Client: I have a 67-residue helical minibinder for riboflavin synthase. How does it sit on the target?

Target: MFTGIIEELGEVKSILPRSFATLIKIKTKKVQEDIKTGDSLSVNGVCLTLIKKESDALTFEVIPETLKVTNLKVLKVSDKVNLERSLKLGDRLSGHFVTGHVDCLGTIRRKNYVNNNLKYEIAVPPEFMNYILPKGSVAVDGISLTIANIKANTFDVFVIPHTLENTTLRFKDPSDKVNIEFDILAKKV

Starting design: DPAVERNVKYANKPLDITEKLALKKGRSKKKVKSEKRKAQRKIKRYLEKEEVNAAFRVVIDFIHLFL

The two are predicted to dock like this:
């Protein structure tokens, strides 16, 4: 369980396909604290199990089903990823409930300033539009964001400078894919 | 204890929203409140054991039960 508040940008160091899974090694600093093999971390909003911990890197095993439905399938060495450790007792009470189970891929259609606020317009498959609530929450590559405007197959989010500077969103442009997890409460409305 | 209280408050928000929505959908008030109390007790017990992921899984299970 996560909050969608990104703790660190990791860097992909290696991607090694295997018969039953793909091993992804990510260079890390901050999220090394208070974690062990077997713990869950969010990587671009995907809940992954830590299988190996090194002093400056974490290795995850990613099954083919997870690759198929997420943007992890297009990761390359040197790419940046959003990292969040799973909730611990006494952790901060911001963001929203993020499971790390991606619902679909979204496509960035537009990225532009509106009154000095950076807006991303994100398209999702039409069947998921019923899960979008005005002023509700959504996780975009594991980032908890507030939904603004909604259209037929898109929704807008506004991103503050702090979030832009500390997440992968600063590297995203139109046509880029992002992992989308809708708020569990919105899926049941 | 203060850490447990903070996480209990965080967990209660989605329980309260789910209760409100379940009542709007015509679910029994008696059943929704009974299951909410059960969920709250489980959440507190898990948090007192520092089993945070298990506590928040109880939140998800409650949401699925009524919504």
């Amino acid at each position: 369980m996560f909050t969608g508040i990104i703790e660190e940008l990791g860097e992909v160091k290696s991607i090694l396909p295997r018969s039953f899974a793909t091993l992804i090694k990510i260079k890390t600093k901050k999220v090394q604290e208070d974690i062990k093999t077997g713990d869950s971390l969010s990587v671009n909003g995907v809940c992954l199990t830590l299988i190996k911990k090194e002093s400056d890197a974490l290795t995850f095993e990613v099954i083919p089903e997870t690759l198929k439905v997420t943007n992890l399938k297009v990761l390359k060495v040197s790419d940046k990823v959003n990292l969040e450790r799973s909730l611990k007792l006494g952790d901060r009470l911001s963001g929203h409930f993020v499971t790390g189970h991606v619902d679909c891929l979204g496509t960035i259609r537009r990225k532009n300033y509106v009154n000095n606020n950076l807006k991303y317009e994100i398209a999702v498959p039409p069947e998921f539009m019923n899960y979008i609530l005005p002023k509700g929450s959504v996780a975009v590559d594991g980032i908890s964001l507030t939904i603004a405007n909604i259209k037929a197959n898109t929704f807008d989010v506004f991103v503050i400078p702090h979030t832009l500077e500390n997440t992968t969103l600063r590297f995203k442009d139109p046509s880029d894919k992002v992992n989308i997890e809708f708020d569990i409460l919105a899926k049941k409305v | 204890d203060p850490a447990v209280e903070r996480n209990v408050k965080y967990a209660n928000k989605p329980l309260d929203i789910t209760e409100k929505l379940a009542l709007k959908k015509g679910r029994s008030k008696k059943k929704v409140k009974s299951e909410k109390r059960k969920a709250q007790r489980k959440i507190k017990r898990y948090l007192e054991k520092e089993e945070v992921n298990a506590a928040f899984r109880v939140v998800i299970d409650f949401i699925h039960l009524f919504l």

Consultant: It has no reliably predicted position yet. All structures and outcomes here are computed, not measured.

Client: In the first round, does the binder's Val52 to Tyr reduce the predicted hold?

Consultant: Yes, the predicted hold is reduced. With either side chain in this third-helix position, the pose is too uncertain to say why.

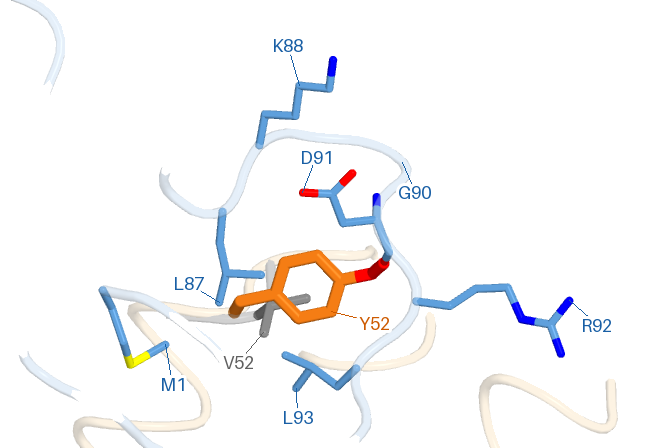
Val52 to Tyr near target Leu87 and Lys88, old binder overlaid on the new pose, with the old side chain gray, the new orange and target residues blue. Each close-up shows one of several predicted models, with close polar atoms joined by dashes; a bond that most other predictions lack is treated as absent in the text.

Client: Up, down or flat: predicted binding after Glu50 to Asp with Val59 to Gln?

Consultant: Down. One substitution shortens a loop acid and the other makes a third-helix position polar, but neither design docks convincingly.

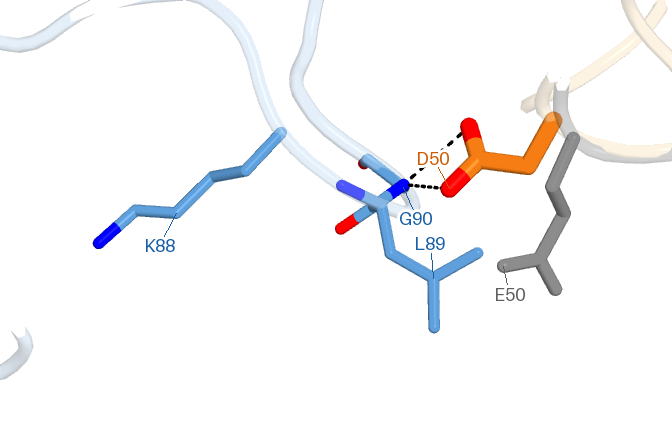
Glu50 to Asp near target Lys88, Leu89 and Gly90, old binder overlaid on the new pose.

Client: Is Arg6 to Glu with Pro14 to Arg stronger or weaker than the best design so far?

Consultant: Weaker, as modelled. Both alter charge on the first helix, and there are still no dependable contacts to interpret.

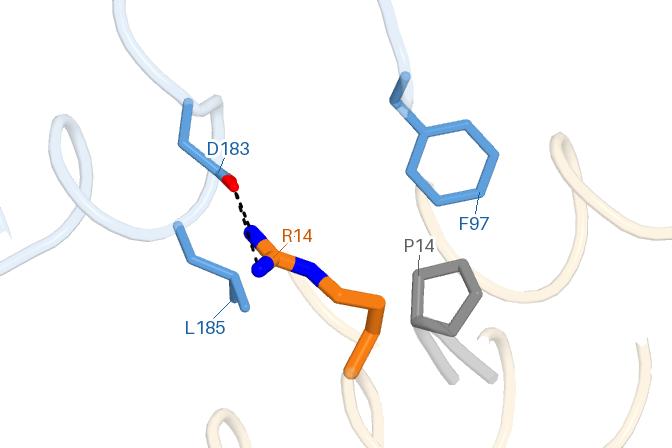
Pro14 to Arg, with target Phe97, Asp183 and Leu185.

Client: With Asn7 to Gln and Leu67 to Lys, would the binder hold more firmly?

Consultant: No, about as firmly, by prediction, so neither is kept. A pose does emerge: Gln7, on the first helix, hydrogen-bonds to the target's Lys88 backbone and meets its Leu89 and Leu93. The binder's terminal Lys67 lies against target Lys188.

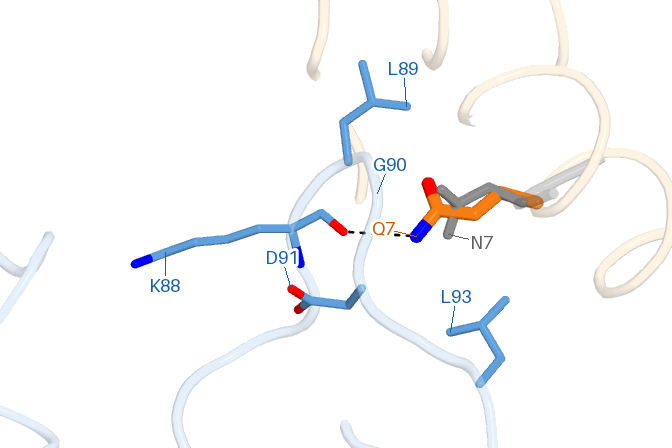
Asn7 to Gln, with target Lys88, Leu89 and Leu93.

Client: Does Val52 to Gln loosen the predicted hold?

Consultant: Yes, it loosens. Like tyrosine, glutamine fares worse than the small, nonpolar valine, with no settled pose to explain it.

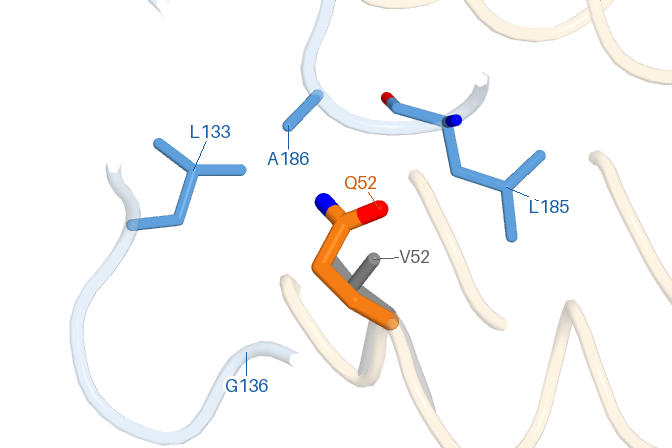
Val52 to Gln near target Leu133 and Leu185, old binder overlaid on the new pose.

Client: Which way does predicted binding go after Asn7 to Tyr?

Consultant: Up, and this becomes the best design so far. Where asparagine had no defined partners, Tyr7 hydrogen-bonds to the backbone of target Lys88 and Asp91 and nestles against Lys88, Leu89, Gly90 and Leu93. A large ring with a hydroxyl probably suits this loop's mix of greasy side chains and exposed backbone.

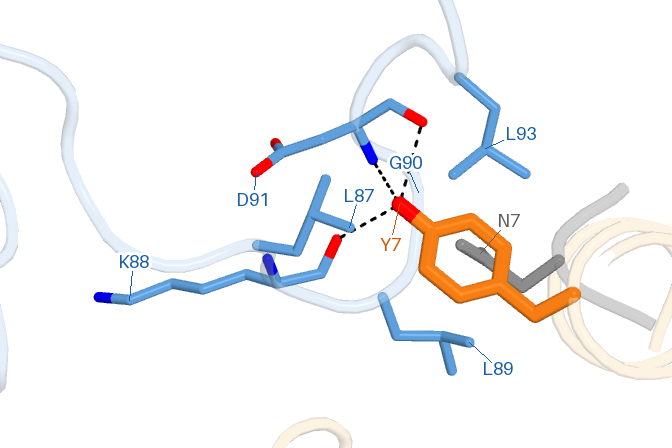
Asn7 to Tyr, with target Lys88, Leu89, Asp91 and Leu93.

Client: Is Glu50 to Lys with Val52 to Ala stronger or weaker than that?

Consultant: Far weaker in the prediction. Glu50 rested on target Leu89, and Val52 on target Leu87, Lys88 and Leu89; now the pose becomes uncertain. The charge reversal, the smaller side chain or both could be responsible.

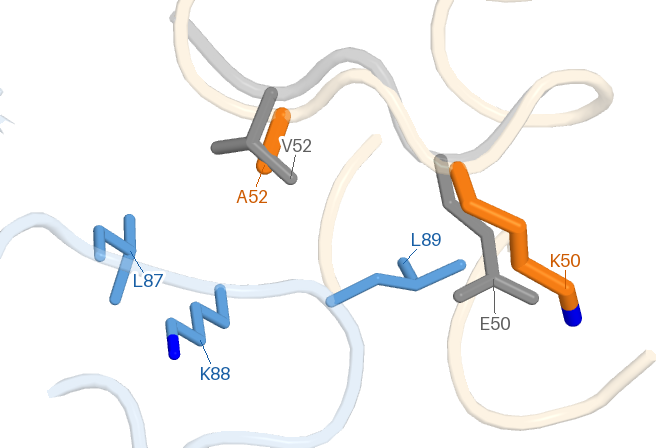
Val52 to Ala and Glu50 to Lys, with target Leu87, Lys88 and Leu89.

Client: Would Lys25 to Arg with Leu67 to Lys give a firmer hold?

Consultant: No, the computed hold is about the same, so neither stays. On the first helix, position 25 trades a hydrogen bond to the target's Lys188 backbone for contact with its Val189. Position 67 shifts from target Lys188 to Lys187, and the binder's Pro14 settles against target Leu185.

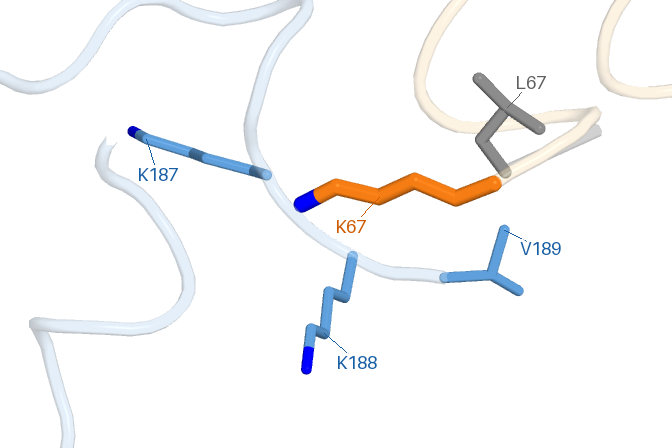
Leu67 to Lys, with target Lys187, Lys188 and Val189.

Client: Does Asp1 to Asn with Tyr7 to His reduce the hold?

Consultant: Yes, the modelled hold drops. Position 1 has no lasting target contact either way. His7 keeps the target's Leu89, Leu93 and Asp91, but its other backbone hydrogen bond moves from Lys88 to Gly90. The smaller ring may fill the loop less well, though it isn't tested alone.

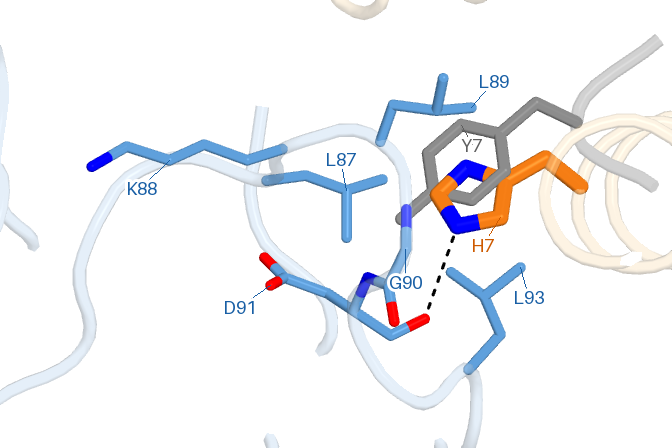
Tyr7 to His, with target Lys88, Gly90 and Asp91.

Client: Up, down or flat after Tyr10 to Glu?

Consultant: Predicted binding goes down. This first-helix position still meets target Leu93, but the binder's Val59 and Ile60 lose target Phe97. A charge probably fits poorly in so hydrophobic a patch.

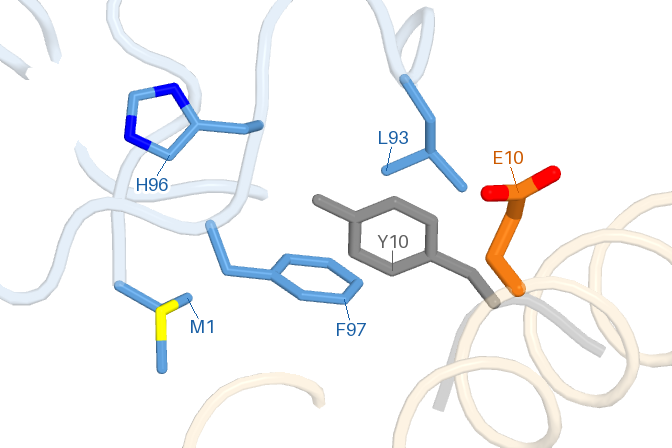
Tyr10 to Glu, with target Leu93, His96 and Phe97.

Client: Is Ala11 to Leu with Pro14 to His stronger or weaker?

Consultant: Stronger, by prediction, and both carry forward. Ala11 had no regular partner, whereas Leu11 brushes target Phe97. Pro14 only grazed target Leu185, whereas His14 leans on Phe97. The binder's Phe56 also gains target Leu87, while its Tyr7 loses some contact with Lys88. Covering Phe97 may help, as may removing a proline from the first helix.

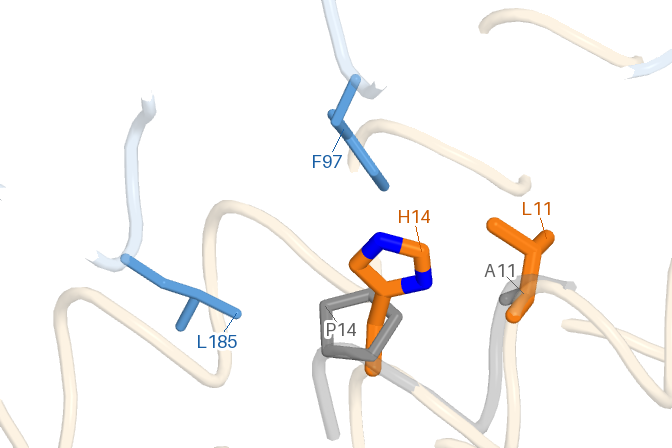
Pro14 to His and Ala11 to Leu, with target Phe97 and Leu185.

Client: With Leu21 to Tyr and Phe56 to Met, would it hold more firmly?

Consultant: No, it is expected to hold far less firmly. Tyr21, on the first helix, reaches target Val189, where leucine had no consistent contact. Met56, on the third, keeps phenylalanine's target partners Met1, Leu87 and Phe97. A rigid ring may fill that space better, but the contacts don't explain the drop.

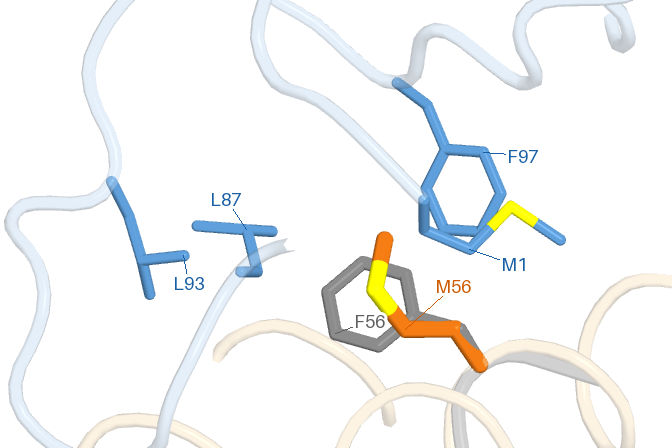
Phe56 to Met, with target Met1, Leu87 and Phe97.

Client: Does Ala3 to Thr with Tyr7 to Met weaken the hold?

Consultant: Yes, greatly, as modelled. Position 3 moves from target Leu89 to Gly90. Met7 still meets the target's Leu89 and Leu93, but both of tyrosine's backbone hydrogen bonds go, as does the one from binder Arg6 to target Gly90. That suggests grease alone is insufficient here, although Thr3 may contribute.

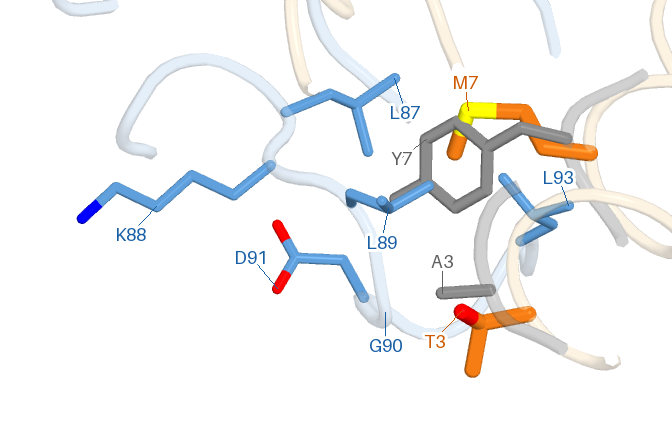
Tyr7 to Met and Ala3 to Thr, with target Lys88, Leu89, Gly90 and Asp91.

Client: Where does predicted binding go after Ala3 to Glu with Leu67 to Tyr?

Consultant: Down. Glu3 keeps target Leu89 and adds Gly90, but Tyr67 only skims target Lys188, where leucine sat snugly. The binder's Lys25 also loses its hydrogen bond there. Either end could be responsible.

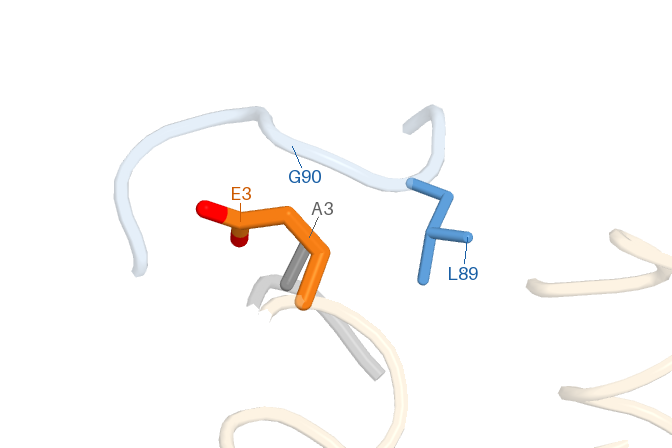
Ala3 to Glu, with target Leu89 and Gly90.

Client: Is Thr18 to Leu with Leu21 to Arg stronger or weaker?

Consultant: Far stronger in the prediction, and both are kept. Thr18 hardly reached target Leu185; now Leu18 presses against it, His14 joins in, and Arg21 hydrogen-bonds to its backbone, which Leu21's side chain could not do. The binder's Ile60 and Ile63 lose contact with target Ile184 and Leu185, respectively. Gripping Leu185 by both side chain and backbone plausibly outweighs that, though the substitutions' shares are unknown.

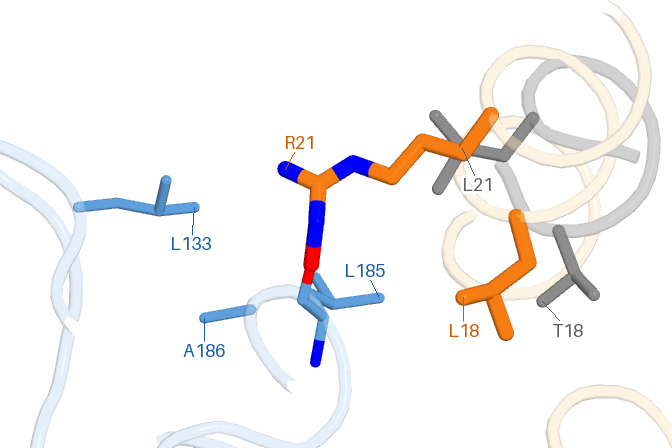
Leu21 to Arg and Thr18 to Leu, with target Leu133, Leu185 and Ala186.

Client: Would Leu47 to Val make the hold firmer?

Consultant: No, the predicted hold is far looser. Both side chains, on the second helix, merely graze target Leu89, yet binder Tyr10 loses a hydrogen bond to the target's Phe97 backbone. The effect may be indirect, since valine is shorter and less suited to helices.

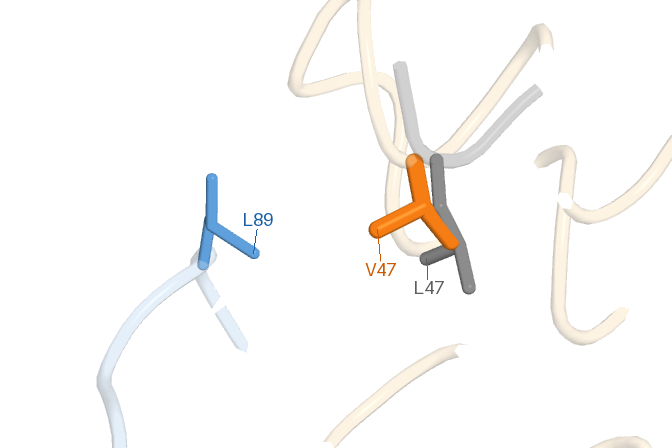
Leu47 to Val, with target Leu89.

Client: Does Asn53 to Ile with Ile63 to Trp reduce the hold?

Consultant: Yes, the computed hold falls sharply. On the third helix, Ile53 gives up asparagine's hydrogen bond to the target's Met1 backbone and only brushes Met1 and Ser86. Ile63 sat against target Ile184, whereas Trp63 just skims it and Lys187, perhaps being too bulky.

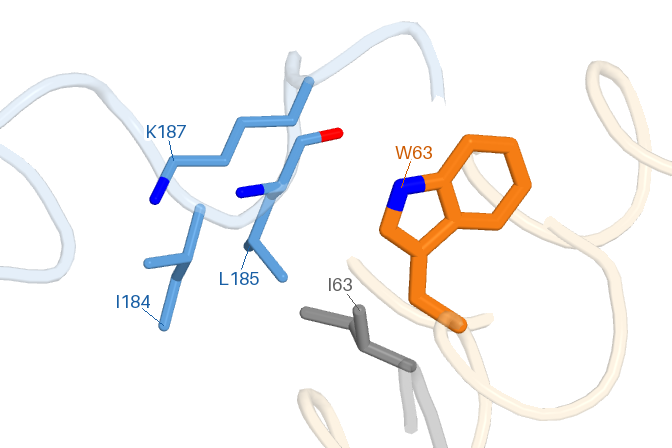
Ile63 to Trp, with target Ile184, Leu185 and Lys187.

Client: Up, down or flat after His14 to Asn with Leu18 to Phe?

Consultant: Far down, by prediction. His14 bridged target Phe97 and Leu185, but Asn14 reaches only Phe97. Phe18 adds target Ile184 to Leu185, yet binder Tyr10 again loses its hydrogen bond. The lost bridge or crowding by the new ring could be the cause.

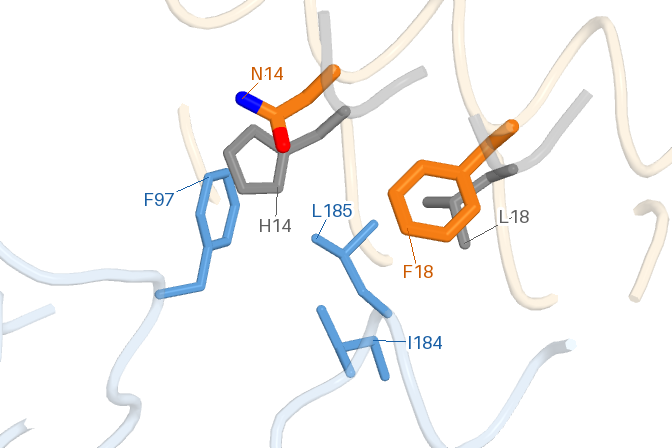
His14 to Asn and Leu18 to Phe, with target Phe97, Ile184 and Leu185.

Client: Which design is best overall?

Consultant: The one combining Asn7 to Tyr, Ala11 to Leu, Pro14 to His, Thr18 to Leu and Leu21 to Arg. It has a confidently modelled interface and far better predicted binding than the start.

Final design: DPAVERYVKYLNKHLDILEKRALKKGRSKKKVKSEKRKAQRKIKRYLEKEEVNAAFRVVIDFIHLFL

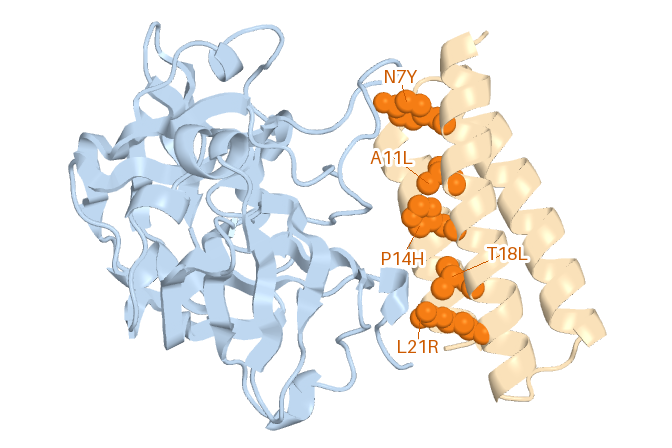
The final complex, target pale blue and binder pale orange, with side chains that differ from the start as orange spheres.

Client: So what does this target want?

Consultant: The predictions favor hydrophobic cover for the target's Leu89, Leu93, Phe97 and Leu185, with hydrogen bonds to nearby backbone.

On the binder's first helix, that means tyrosines at 7 and 10, leucines at 11 and 18, a bridging histidine at 14, and arginines at 6 and 21 as hydrogen-bond donors. On the third, it means compact Val52, polar Asn53, aromatic Phe56, and nonpolar Val59, Ile60 and Ile63, together covering the target's Met1, Leu87, Phe97 and Ile184.

They disfavor an acid at binder position 10 and valine at 47. More tentatively, since these changes come in pairs, they disfavor giving up the hydrogen bonds at 7 or 53, shrinking 14 or 52, losing the ring at 56, or adding bulky rings at 18 or 63.